# Minibinder variants against YisT

The target is the conserved protein YisT from Bacillota.

Target sequence: MTHSALKHLDYHNWANQRVLTHLKSLPEELFTREIKSVFQTVSEVVTHMCVADALWLKIISGAAYEEAKETGMRLKEGLKRKKIDDFISIFHDTALQYEAFFENLEDPDGEITIAHPILGEIKTPISEILHHVVNHGTYHRGNISAMLRQMGEAGVPTDYIYYLLSLKQTT

Starting binder sequence: MSELTKKRVMDAFAGYRKEAEEKGGEDFILEFMEDPELPDEALKIIKELAKENGITESEAKEVFVEYLRKVLK

Modelled complex:
């Protein structure tokens, strides 16, 4: 049986791939065009999504908070001036890492303790963190959709129901 | 720590949040868990407020956590 967090992660990867593919089809300069929004560019939103996914993977894999933070900061620096094809590759690789993490996980509903330097200990099932990762990605794909419309471009449909329909059409 | 000191420290966190919003950025609370730079920035503010108000960094952290809980209600 497929755990709901694994199915939710599969949706996350499907939706990200659809948005990135759509961005690749648009004028290249649009990816770095500055506009007045919560981020200045679509590139910055995609960078943030990538860094957040990598940060959470480190945390749920048992890394100390400082190691996860340093990994995220290094990744953010390394993603400066990267192009959409680079992000397509990085998101694909990150998706594979999450799949490998889940395959080695004995109990997806097992608790993890996050020792945050400010918030202290945060105890939660690993599956709740995985759902958070997906919800956070969904939030920022909404930001991208709004930014594209502001720039005169259509978004791409990524509603969860469309993911479910895509599964029924494959055999 | 006195209730007056606690109020001053909590109001200072609200002030920092408002300043970030006025600069046109995202509310730093929304990205606090996602952006690896924000905990370092928060720790600097916590250290400054602890020194300015004659309280420990641990006490200032507790006020920050209480402030977050109020925002989330």
């Amino acid at each position: 049986m497929t755990h709901s967090a694994l199915k939710h992660l599969d949706y996350h990867n499907w939706a990200n791939q659809r948005v990135l593919t759509h961005l690749k089809s648009l004028p290249e300069e649009l990816f770095t065009r500055e506009i007045k929004s919560v981020f200045q560019t679509v590139s910055e939103v995609v960078t943030h999504m990538c860094v957040a996914d990598a940060l959470w993977l480190k945390i749920i894999s048992g890394a100390a908070y400082e190691e996860a933070k340093e990994t995220g900061m290094r990744l953010k620096e390394g993603l400066k001036r990267k192009k959409i094809d680079d992000f397509i590759s990085i998101f694909h690789d990150t998706a594979l890492q999450y799949e490998a993490f889940f395959e080695n996980l004995e109990d997806p509903d097992g608790e993890i303790t996050i020792a945050h330097p400010i918030l202290g200990e945060i105890k939660t099932p690993i599956s709740e963190i995985l759902h958070h990762v997906v919800n956070h990605g969904t939030y920022h794909r909404g930001n991208i959709s709004a930014m594209l419309r502001q720039m005169g471009e259509a978004g791409v449909p990524t509603d969860y129901i469309y993911y479910l329909l895509s599964l029924k059409q494959t055999t | 720590m006195s209730e007056l000191t606690k109020k001053r420290v909590m109001d200072a966190f609200a002030g920092y949040r408002k300043e970030a919003e006025e600069k046109g950025g995202e509310d730093f609370i929304l990205e606090f868990m996602e952006d690896p730079e924000l905990p370092d920035e928060a720790l600097k503010i916590i250290k400054e407020l602890a020194k300015e108000n004659g309280i420990t960094e641990s006490e200032a952290k507790e006020v920050f956590v209480e402030y977050l809980r109020k925002v989330l209600k």

All structures and binding changes here are predictions from a computational model, not measurements.

## Binder helix 2 and the loop before it

The P39L variant is predicted to bind more strongly than the starting design. In binder helix 2, P39 only grazes target Y65, H116 and I118, whereas L39 rests against target Y65, K69, P117 and I118. Binder E34 and E37 also settle against target H132 and K76, respectively. Leucine's longer nonpolar side chain probably fills space that proline cannot reach. This design becomes the incumbent.

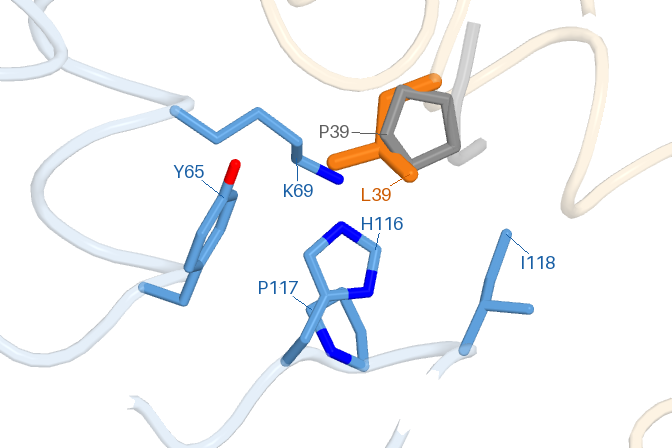
P39L beside target Y65, K69, H116, P117 and I118, with the old side chain in gray, the new one in orange and target residues in blue. The close-ups each come from a single predicted structure, whose polar contacts are dashed; the description keeps to bonds found in a majority of the models.

If the binder takes on E34H, its engagement with the target is expected to be impaired. In the binder loop, E34 hydrogen-bonds to target W56 and H132 and lies against H136. Histidine keeps both bonds, adds one to target H136 and reaches A52, so the contacts alone do not explain the loss. One possibility is that this histidine-rich site prefers a carboxylate. E34 stays.

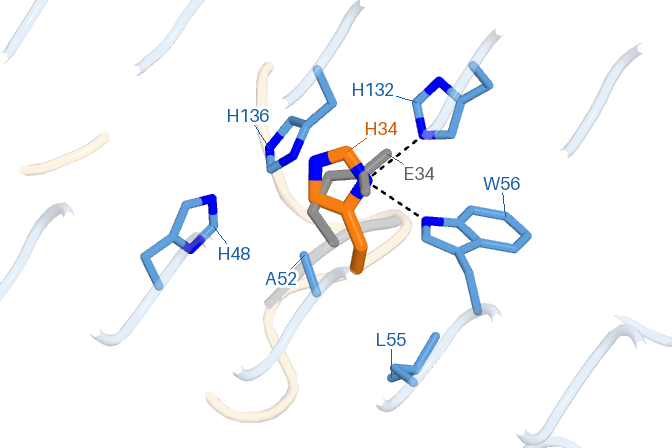
E34H among target H48, A52, L55, W56, H132 and H136.

The E31Y/D40L mutant looks like a large step backward in the model. Binder loop residue E31 hydrogen-bonds to target H48, H136 and H140, while tyrosine loses these bonds and merely brushes target Y139. In helix 2, D40L trades a salt bridge with target K69 for nonpolar contact with K69 and M73. Both mutations remove an acid from polar partners, and their shares of the loss cannot be separated. Neither is kept.

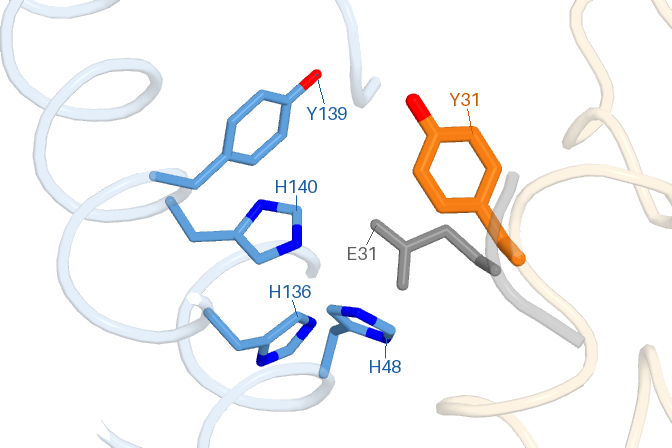
E31Y with target H48, H136, Y139 and H140.

With P36D/L68I, predicted binding weakens. P36, at the start of binder helix 2, fits against target V51, K69, G72 and M73. Aspartate gains a salt bridge to target K76 but leaves V51 and G72, and binder E31 loses its hydrogen bonds to the target histidines. In helix 3, either side chain at position 68 only skims target L119. Proline may help position the preceding loop, though this pair does not isolate its role. The incumbent stands.

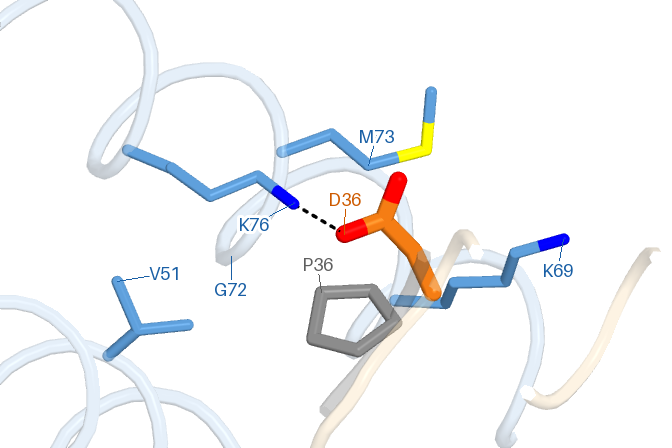
P36D with target V51, K69, G72, M73 and K76.

The M33Y variant is a weaker predicted binder than the incumbent. Binder M33 nestles among target W56, H116 and L119. Tyrosine keeps W56 and the backbone hydrogen bond to target Y65, but leans on H132 in place of H116 and L119. Binder V65 also loses target L119. New hydrogen bonds, including one from the binder backbone to target H116, apparently do not compensate. Flexible methionine seems to fit this pocket better than a rigid ring, and it stays.

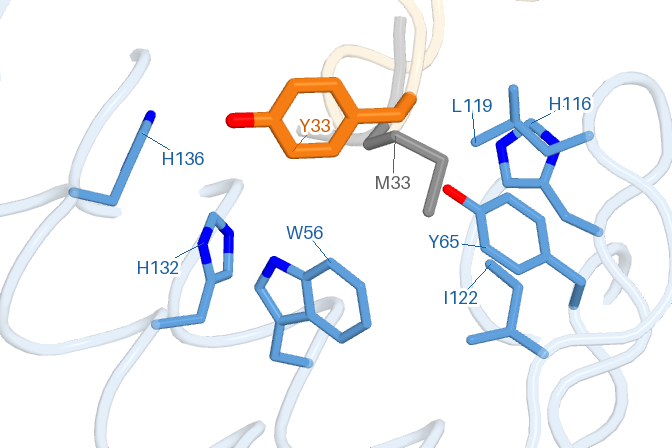
M33Y among target W56, Y65, H116, L119 and H132.

If the binder takes on E34W, its modelled engagement is severely impaired. Tryptophan lies against target W56, Y65 and H116 but gives up glutamate's hydrogen bonds to W56 and H132. Along the loop, binder E31 loses its bonds to target H136 and H140, and binder F32 loses target L119. The bulky ring probably both removes a polar anchor and displaces its neighbors. The mutation is dropped.

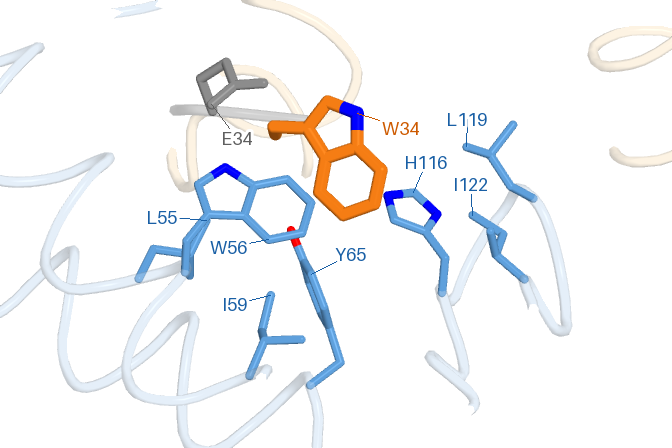
E34W with target L55, W56, Y65, H116 and L119.

## The flanks at target F39, K76 and I118

Honestly, the E26A/I46Y mutant looks like a step backward in the prediction. Binder loop position 26 touches target F39 as either glutamate or alanine. In helix 2, I46 sits against target I118, but tyrosine finds no lasting partner, and binder V65 slips off target L119. Gains elsewhere include a backbone hydrogen bond from binder K23 to target Q40. The lost nonpolar contacts may outweigh these gains, although neither mutation is tested alone. The incumbent still carries only P39L.

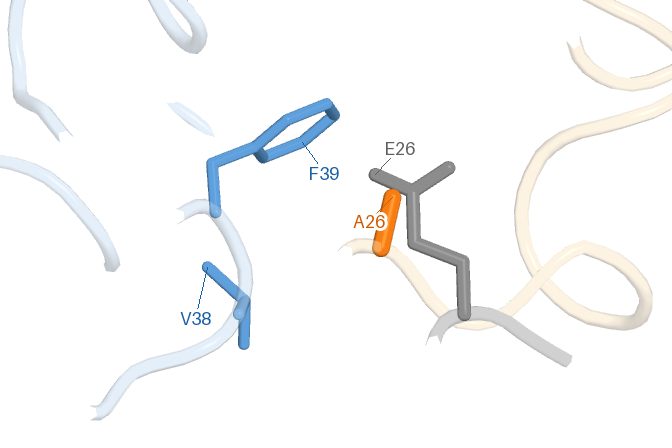
E26A beside target V38 and F39.

With E37D/A42L, computed binding improves. Both positions lie in binder helix 2. D37 keeps the salt bridge to target K76, without glutamate's additional packing there. L42 makes full contact with target I118, which alanine hardly reaches, while binder K61 gains contact with I118 and binder F32 loses it. Better burial of that isoleucine is a plausible reason, but the credit belongs to the pair. Both mutations join P39L in the incumbent.

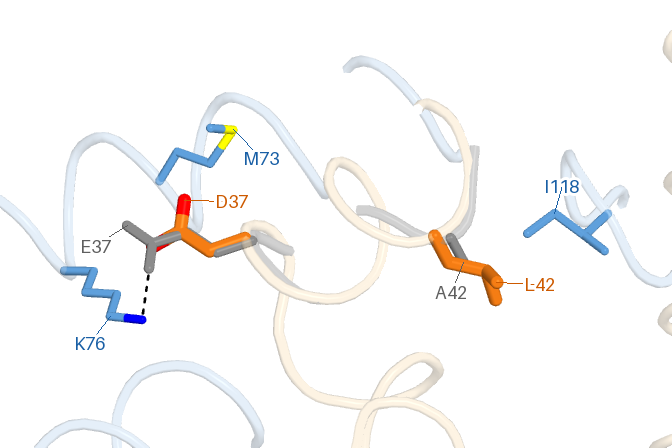
E37D/A42L with target M73, K76 and I118.

## The binder loop at target W56

The E34D variant is predicted to be a stronger binder than the incumbent. Aspartate retains the hydrogen bonds to target W56 and H132 and the contact with H136, although it no longer presses against the first two. Next door, binder D35 gains a hydrogen bond to target H48. That bond also appears in lower-ranked designs, so it is unlikely to be the whole explanation. The shorter acid may hold the same partners with less flexibility. E34D is carried forward.

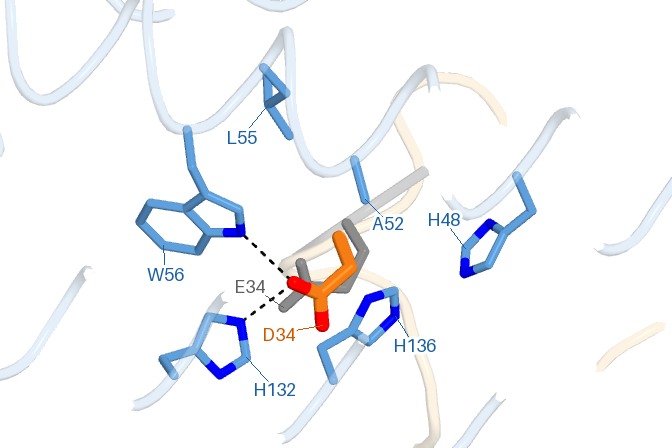
E34D among target H48, A52, L55, W56, H132 and H136.

If the binder takes on M33G, its engagement is expected to fall sharply. Glycine offers a backbone hydrogen bond to target Y65, but nothing replaces methionine against target W56, H116 and L119. Binder K61 also loses contact with target I118. An emptied pocket and a looser loop are likely causes. Together with M33Y, this suggests that the site needs nonpolar bulk of an adaptable shape. M33 stays.

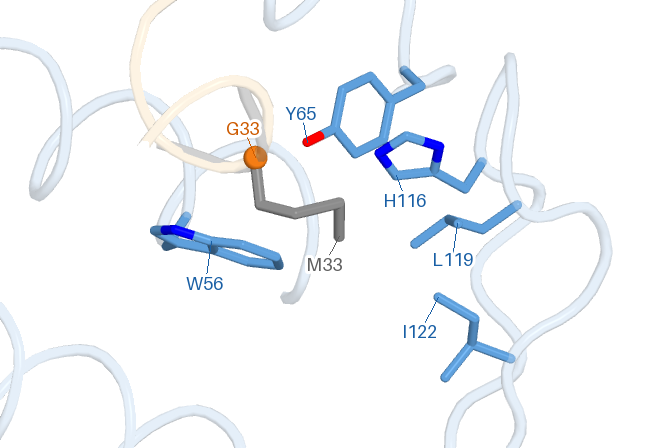
M33G with target W56, Y65, H116, L119 and I122.

The D34L mutant looks like a major setback for predicted binding. Leucine touches target W56 but cannot make aspartate's hydrogen bonds to W56 and H132, and it loses H136. Binder D35 gains a salt bridge to target K76, while binder K61 loses target I118. Because leucine and aspartate branch alike, the loss points more to missing polar chemistry than to shape. The incumbent keeps D34.

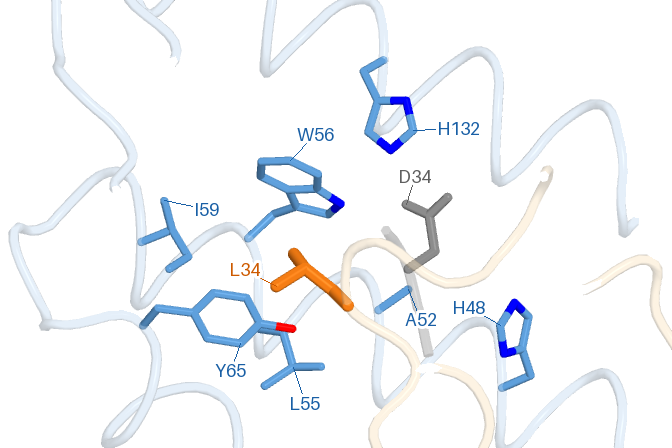
D34L among target H48, A52, L55, W56, Y65 and H132.

## The binder helices at target P117 and I118, and the adjoining loop

With K61Y, modelled binding weakens greatly. From binder helix 3, K61 hydrogen-bonds to the backbone of target P117 and lies along I118. Tyrosine keeps I118 but loses the bond. Binder M33 also parts from target W56, and binder V65 from target L119. Lysine probably suits this edge because its flexible chain covers nonpolar surface while its amine reaches a backbone carbonyl. K61 is retained.

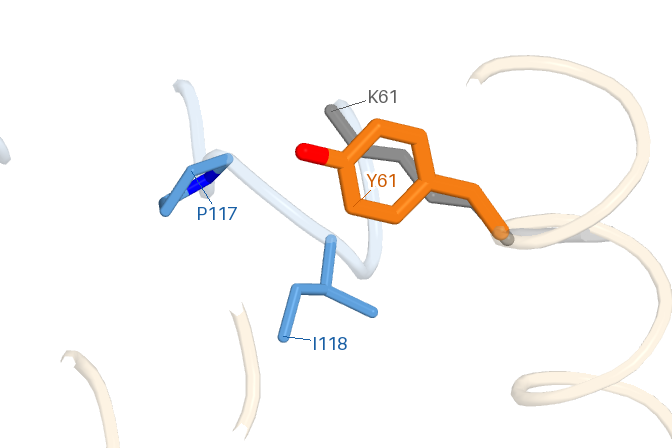
K61Y beside target P117 and I118.

The L43F variant is computed to bind more weakly than the incumbent. In binder helix 2, L43 contacts target I118, and phenylalanine reaches P117 as well. Other binder residues lose their target partners, however: L39 leaves P117, I46 leaves I118 and V65 leaves L119. The larger ring seems to crowd a surface that several smaller side chains share. L43 stays.

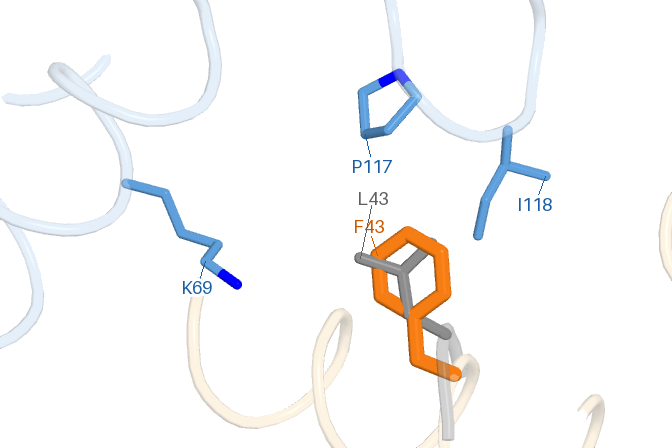
L43F with target K69, P117 and I118.

If the binder takes on D34G, its predicted engagement is badly impaired. Without a side chain, this loop position loses its hydrogen bonds to target W56 and H132 and its contact with H136. Only glancing contacts with target A52, L55, W56 and Y65 remain. Glycine, leucine and tryptophan all fare far worse here despite their different sizes, which suggests that the missing hydrogen bonds are the common cause. The incumbent is unchanged.

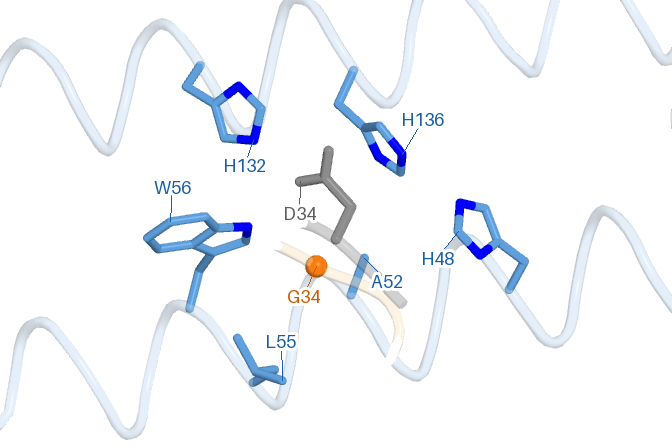
D34G among target H48, A52, L55, W56, H132 and H136.

Honestly, the F32I/K61F mutant looks like a long step backward in the model. Binder loop residue F32 covers target H116 and L119, whereas isoleucine only brushes Y65 and I118. In helix 3, F61 keeps target I118 but cannot hydrogen-bond to the P117 backbone. Binder L43 and I46 also lose target I118, and binder V65 loses target L119. The result echoes K61Y, but the cost of each mutation is unresolved. Neither is kept.

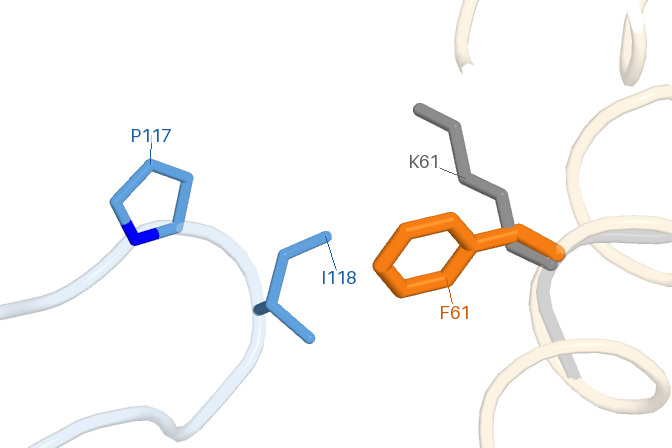
K61F beside target P117 and I118, with the old binder laid onto the new pose.

With L39Q, binding is predicted to weaken. In binder helix 2, glutamine keeps leucine's contacts with target Y65 and K69 and adds hydrogen bonds to Y65 and H116, but it gives up P117 and I118. The new bonds probably do not repay the lost nonpolar contact and the cost of removing an amide from water. As with the starting proline, less contact with this target loop goes with a lower rank. L39 stays.

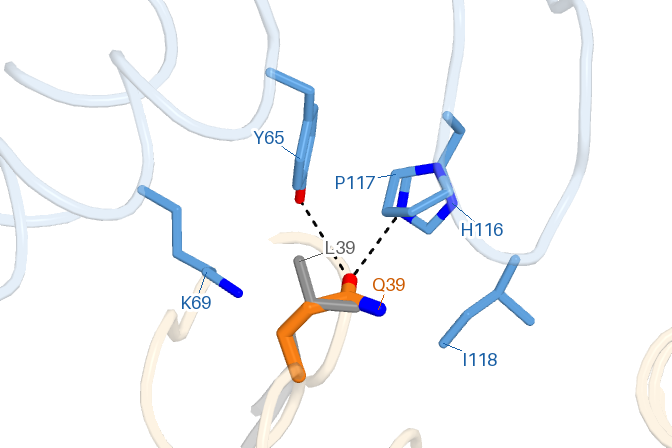
L39Q with target Y65, K69, H116, P117 and I118.

## The whole interface

The best design of the series carries E34D/E37D/P39L/A42L. Its predicted binding is far better than that of the starting design, and its interface is modelled with confidence.

Final binder sequence: MSELTKKRVMDAFAGYRKEAEEKGGEDFILEFMDDPDLLDELLKIIKELAKENGITESEAKEVFVEYLRKVLK

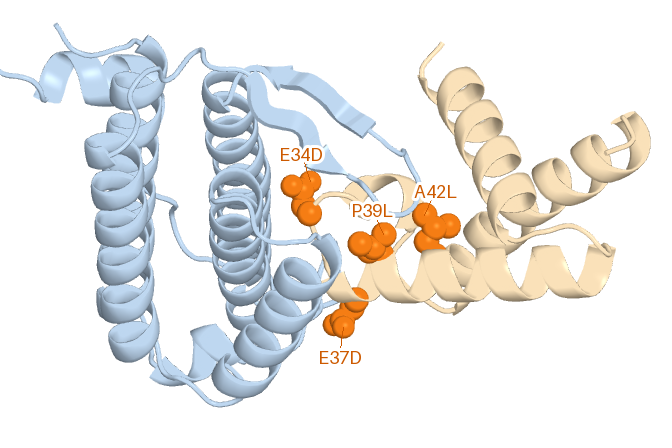
The final complex, with the target in pale blue, the binder in pale orange and the side chains that differ from the start as orange spheres.

The predictions favor an acidic binder loop facing the target's histidines. Binder E31 bonds to target H48, H136 and H140, binder D35 to target H48, and binder D34 to target W56 and H132. The evidence is clearest at position 34, where aspartate leads glutamate, histidine trails, and residues lacking those bonds fare far worse. Beside these acids, the model prefers flexible, nonpolar M33 against target W56, H116 and L119, with binder F32 also covering the latter two.

Around target P117, I118 and L119, the favored surface is mostly aliphatic: binder L39, L42, L43, I46 and V65, joined by F64, with K61 bonding to the target backbone. Near the start of helix 2, binder P36 fits against target V51, G72 and M73, while binder D37 and D40 pair with target K76 and K69. The preferences at binder positions 31, 32, 36, 37, 40, 42 and 46 rest on paired mutations and are less certain, and D35, F64 and V65 are untested.

The predictions disfavor aromatic replacements at binder positions 33, 34, 43 and 61, glycine at 33 or 34, leucine at 34, and glutamine or proline at 39. They tend to reward an added contact when the loop's hydrogen bonds and the shared packing around target I118 and L119 remain largely intact.